The target was 6,7-dimethyl-8-ribityllumazine synthase from Pseudomonadota.

Target sequence: MEVLPKRILIIDANYYDEISANLMNGINSAIEDLGQKDTKIKKSNIFLSHRVVSGALEIPQAINLILSNEFHHSFDNRISGIIAVGCVIRGETSHYDIVADNSARGIMDLSFKYNIPITNAILTVDNYDQALKRSKDKGQHALKALLGLIDLMIIDDF

Starting nanobody, numbered sequentially: QLQLVESGGGLVQPGGSLRLSCEASGFTFAFLNMGWYRQAPGKQRELVAFIGIIGTLKYADSVKGRFTISRDNAKNTVYLQMNSLRPEDTAIYYCATVEDFDYRRPKSDLYWGKGTPVTVSS

All structures and effects on binding were computed, not measured, and reflect how a structure prediction model judged the interface.

## Step 1: D102T

The swap D102T, in CDR3, was predicted to be helpful and gave the first new incumbent. Aspartate and threonine both only grazed target Arg78, so local contacts did not explain the gain. Elsewhere, binder Thr28, Ile53 and Ile54 picked up contacts with target Ser44, Leu147 and Asp151, respectively.

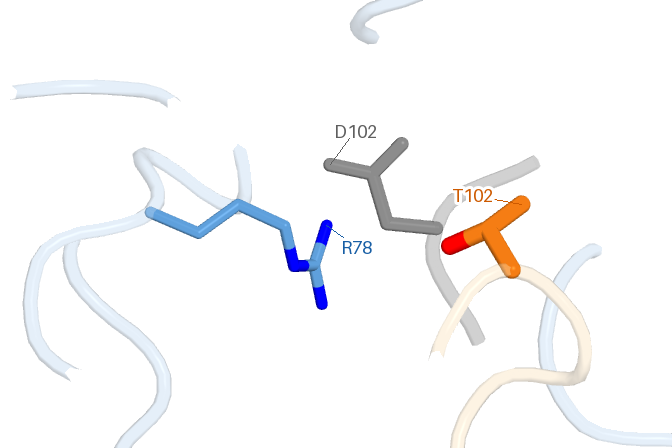
D102T beside target Arg78, with the old side chain in gray, the new one in orange and the target in blue. The close-ups each come from a single predicted structure, whose polar contacts are dashed; the discussion ignores those that don't recur across predictions.

## Step 2: F101W

F101W was predicted to be harmless but no improvement, and the incumbent stayed. The CDR3 phenylalanine had rested against target Asp156, whereas the larger tryptophan reached target Asn115, Met153 and Ile155. Binder Phe50 and Lys58 lost their packing against that same Ile155, which may have offset the new contacts.

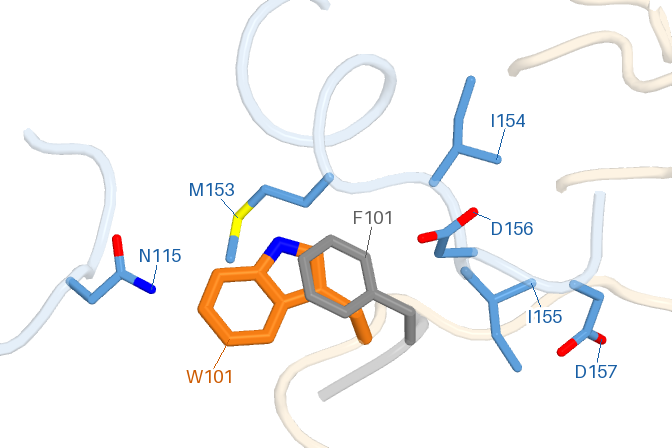
F101W among target Asn115, Met153, Ile155 and Asp156.

## Step 3: A30F+K58M+V98W

Together, A30F+K58M+V98W were predicted to be very harmful and were dropped. In the incumbent, Ala30 of CDR1 had skimmed target Leu34 and Gly35, Lys58 of CDR2 had lain against target Ile155 and Phe158, and Val98 of CDR3 had met target Ile154. The variant could not be placed reliably on the target, and no single swap could be blamed.

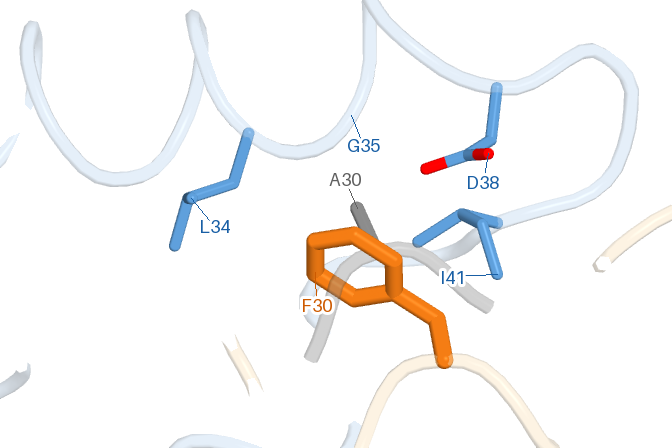
A30F with target Leu34, Gly35, Asp38 and Ile41.

## Step 4: A30S

A30S was predicted to be harmful and was not kept. Serine formed a hydrogen bond to the backbone of target Leu34, which alanine had hardly reached, and binder Leu2 and Thr102 gained packing. These additions did not account for the decline, although stripping water from a hydroxyl can cost more than its new bond repays.

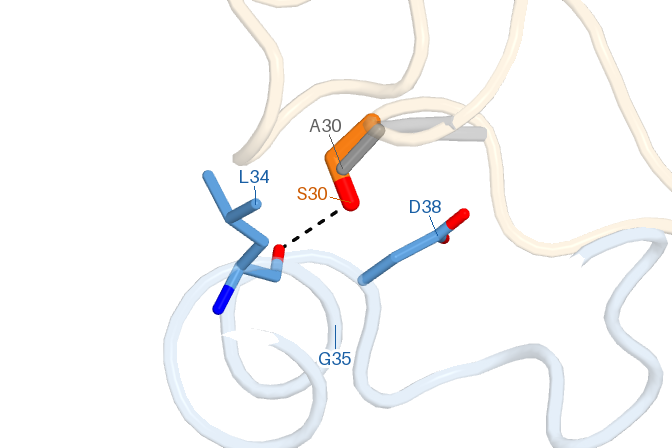
A30S near target Leu34, Gly35 and Asp38.

## Step 5: K58Y

The prediction for K58Y was strongly harmful, so lysine remained. Its flexible chain had lain along target Ile155 and Phe158, but with tyrosine no dependable binding arrangement emerged. A rigid ring may have fitted poorly beside the target's C-terminal tail.

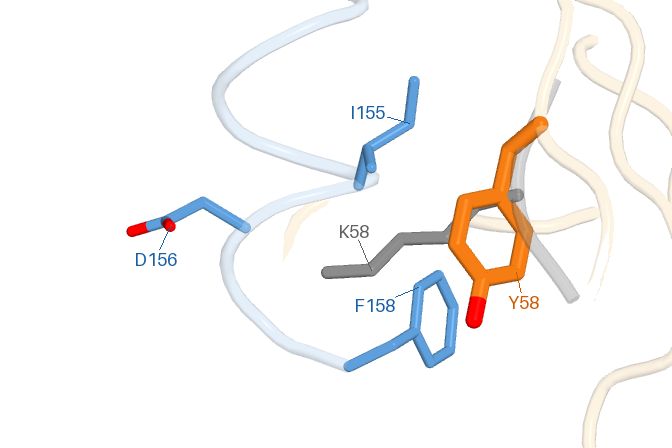
K58Y with target Ile155, Asp156 and Phe158.

## Step 6: E99R

Reversing a CDR3 charge with E99R was predicted to be helpful, and the variant became the incumbent. Glutamate had leaned on target Leu4; arginine met target Met1 while its backbone hydrogen-bonded to that of Leu4.

The whole binder also shifted. Its Phe31 backbone bonded to target Lys6, and its framework Tyr37 and Ala74 reached target Phe158 and Lys37, while CDR1 gave up contacts with target Lys43 and Ser44. The benefit may therefore have owed as much to the new seating as to the side chain.

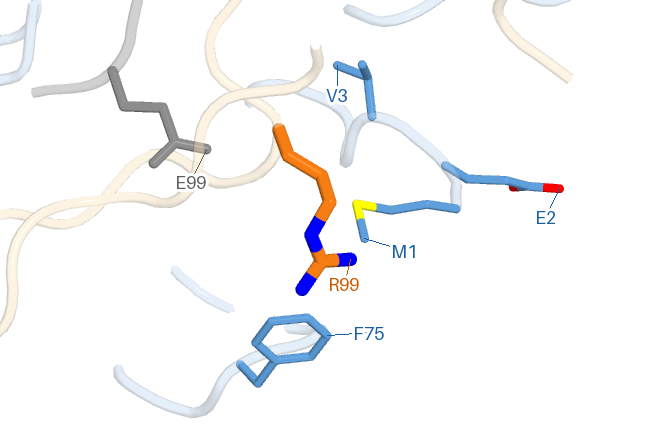
E99R with target Met1, Glu2, Val3 and Phe75, the old binder laid onto the new pose.

## Step 7: N33A

N33A, in CDR1, was carried forward because it was predicted to be helpful. Asparagine had hydrogen-bonded to target Lys6 and Asp151 and touched target Ile154; alanine kept only the Ile154 contact. One inference is that those bonds had not repaid the cost of accommodating a polar amide in the interface.

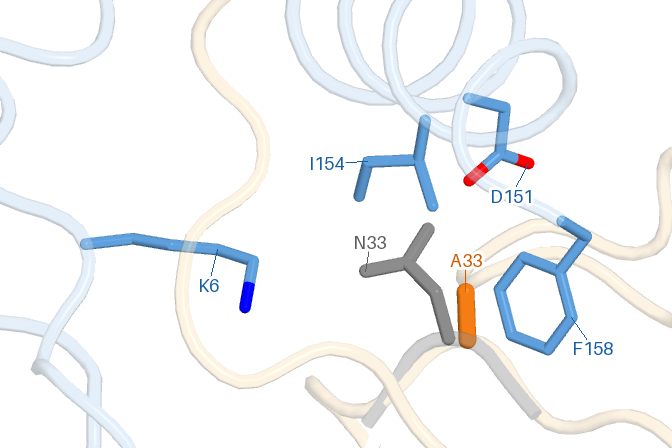
N33A among target Lys6, Asp151, Ile154 and Phe158.

## Step 8: F101Y

Adding a hydroxyl through F101Y was predicted to be helpful and produced a new incumbent. By now the phenylalanine lay against target Ser80, Ile150, Met153 and Ile154. Tyrosine kept both isoleucines, reached target Lys6 and bonded through its backbone to Ser80. Among other gains and losses, binder Lys58 formed a salt bridge with target Asp156, so the benefit may have been partly indirect.

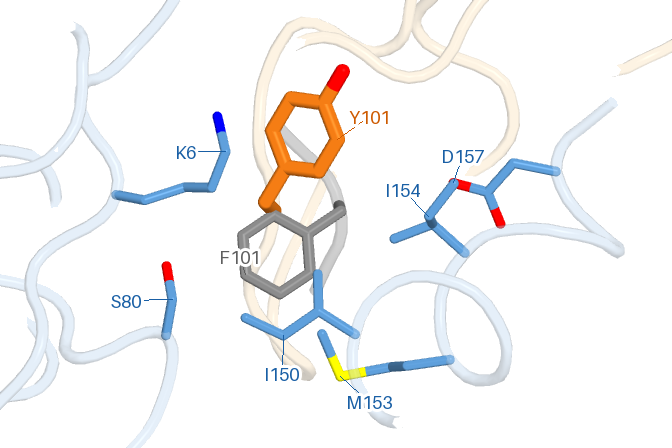
F101Y with target Lys6, Ser80, Ile150, Met153 and Ile154.

## Step 9: I54M

In CDR2, I54M was predicted to be harmless without displacing the incumbent. Methionine retained isoleucine's packing against target Leu147 and Gly148 and its backbone bond to target Asp151, and extended to target Lys144. This helical surface appeared to accept either hydrophobic side chain.

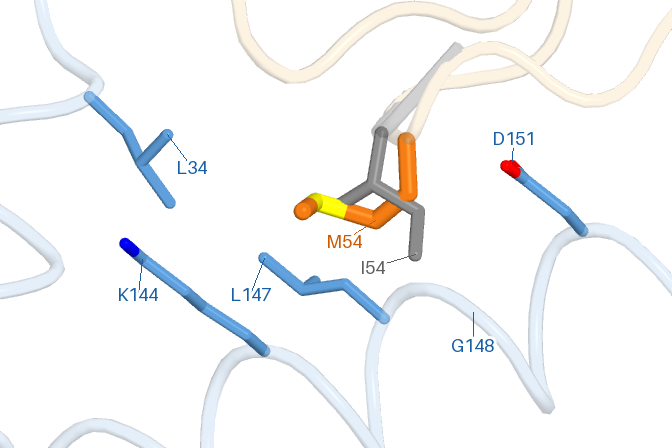
I54M against target Lys144, Leu147, Gly148 and Asp151.

## Step 10: I54M+T102D+P106R

The combination I54M+T102D+P106R was predicted to be helpful, and all three swaps entered the incumbent. Binder Met54 again reached target Lys144. In CDR3, the restored Asp102 formed a salt bridge with target Arg78, where threonine had simply touched Arg78 and Ser80. Binder Arg106 paired with target Asp157, replacing a proline that had only brushed Arg78.

Since I54M alone had been neutral, the new charge pairs were a plausible source of the gain, but neither was isolated. Aspartate had lacked this bridge when it lost to threonine in step 1, suggesting that its value depended on its surroundings.

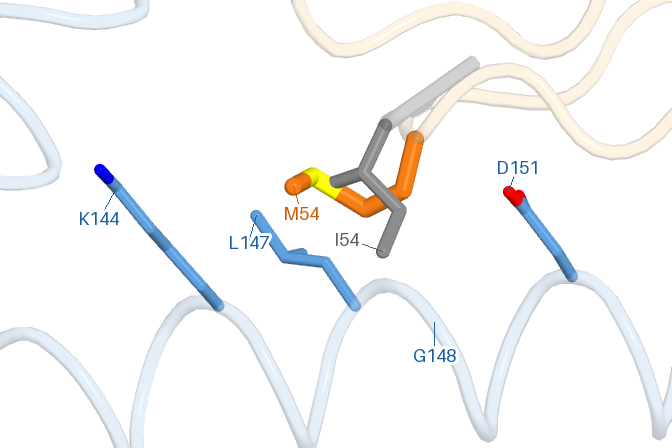
I54M beside target Lys144, Leu147, Gly148 and Asp151.

## Step 11: G26D

G26D was predicted to be harmless, and the incumbent stood. The CDR1 glycine had made glancing contact with target Ile41 and Lys43, and aspartate merely grazed Ile41. The position seemed too peripheral for the added charge to matter.

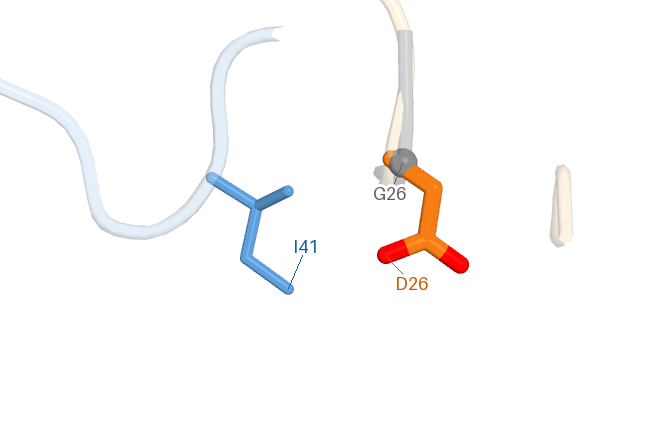
G26D near target Ile41.

## Step 12: T28E

The CDR1 swap T28E came out as neutral in the prediction and was left behind. Like threonine, glutamate touched target Gly35 and paired its backbone with that of target Lys43. Its side chain, however, bonded to the backbone of target Gln36 instead of Lys43. Binder Glu23 and Asn76 lost their links to target Lys40 and Asp38, making this apparently an even trade.

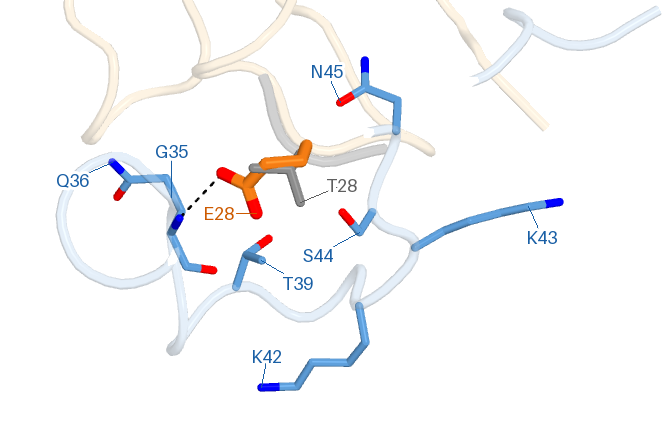
T28E with target Gly35, Gln36 and Lys43.

## Step 13: K58D+D102M+R106N

K58D+D102M+R106N was predicted to be severely harmful and was rejected. Each swap removed a salt bridge. Binder Asp58 still touched target Ile155 but no longer paired with target Asp156. Binder Met102 traded its charge pairing with target Arg78 for packing and backbone bonds, and binder Asn106 lost target Asp157 without finding a steady partner. Binder Tyr101 also let go of Asp157. Lost charge complementarity was a likely cause, although the damage could not be divided among the swaps.

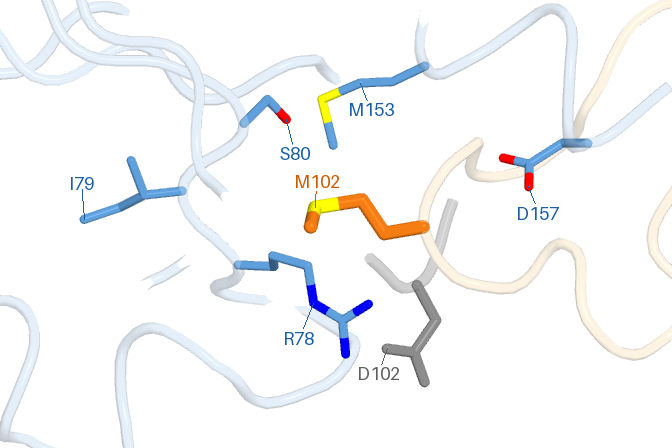
D102M among target Arg78, Met153 and Asp157.

## Step 14: T28Q

T28Q, predicted to be harmless, left the incumbent unchanged. In place of threonine's bonds to target Lys43, glutamine bonded to target Gly35, Ser44 and Asn45 and rested against target Ile41. One polar network seemed to serve about as well as the other.

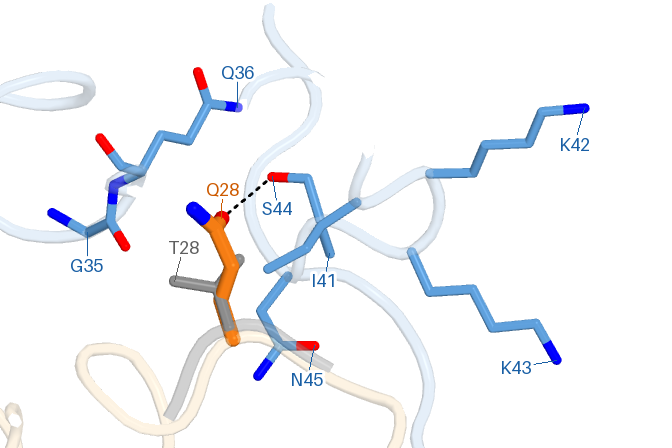
T28Q with target Gly35, Ile41, Lys43, Ser44 and Asn45.

## Step 15: R99K

R99K was predicted to be harmful, so arginine was retained. Lysine preserved the contact with target Met1 and the backbone pairing with target Leu4, but lost arginine's packing against target Glu2 and Phe75 and its bond to the Glu2 backbone. With both glutamate and lysine ranked below arginine, the broad guanidinium group probably offered something that positive charge alone did not.

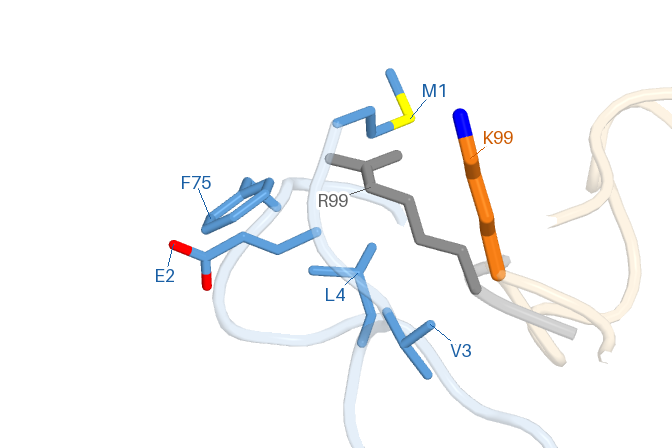
R99K beside target Met1, Glu2, Leu4 and Phe75.

## Step 16: T28D

The predicted effect of T28D was harmless, and threonine stayed. Aspartate kept the contact with target Gly35 and bonded to the backbone of target Gln36, but gave up the bonds to target Lys43. Even that backbone pairing thus appeared replaceable.

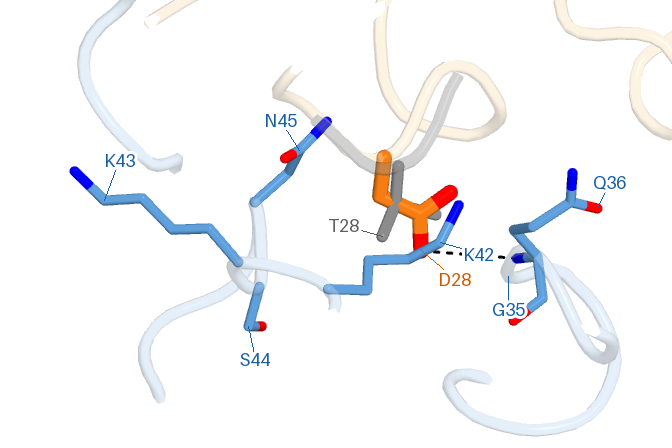
T28D with target Gly35, Gln36 and Lys43.

## Step 17: T56P

T56P, in CDR2, was predicted to be harmless and was not adopted. Proline stayed against target Asp151 but lost threonine's hydrogen bond to it. New contacts from binder Ile53 to target Asp151 and from binder Lys58 to the backbone of target Ile155 may have compensated.

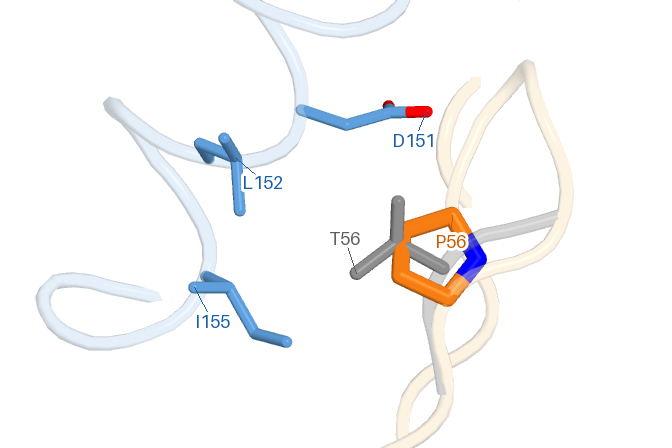
T56P near target Asp151, Leu152 and Ile155.

## The final design

The incumbent from step 10 was the best of the series, with a predicted interface far better than that of the start. It carried N33A+I54M+E99R+F101Y+P106R, position 102 having returned to aspartate.

Final sequence: QLQLVESGGGLVQPGGSLRLSCEASGFTFAFLAMGWYRQAPGKQRELVAFIGIMGTLKYADSVKGRFTISRDNAKNTVYLQMNSLRPEDTAIYYCATVRDYDYRRRKSDLYWGKGTPVTVSS

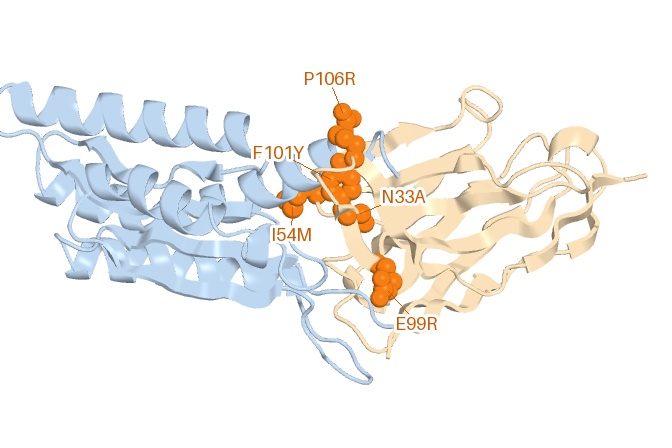
The final complex, with the target in pale blue, the binder in pale orange and side chains that differ from the start as orange spheres.

The predictions favored a binder that combined hydrophobic packing with matched charges. Binder Phe31, Ile53 and Met54 covered the target's helical surface around Leu147, while binder Tyr37, Leu47, Phe50, Val98 and Leu110 gathered around target Phe158, though most of these positions were never varied. Alongside them, the preferred design set binder Lys58 and Arg106 against the target's acidic Asp156 and Asp157, and binder Asp100 and Asp102 against target Arg78.

On the binder, the predictions also favored arginine at 99 to engage the target's N-terminus, tyrosine over phenylalanine at 101, and small, nonpolar alanines at 30 and 33. Position 54 accepted isoleucine or methionine, position 28 took several polar side chains, and positions 26 and 56 tolerated the swaps tried. They disfavored serine at 30, tyrosine at 58, lysine at 99, the bulky combination A30F+K58M+V98W, and the joint removal of the salt bridges at 58, 102 and 106.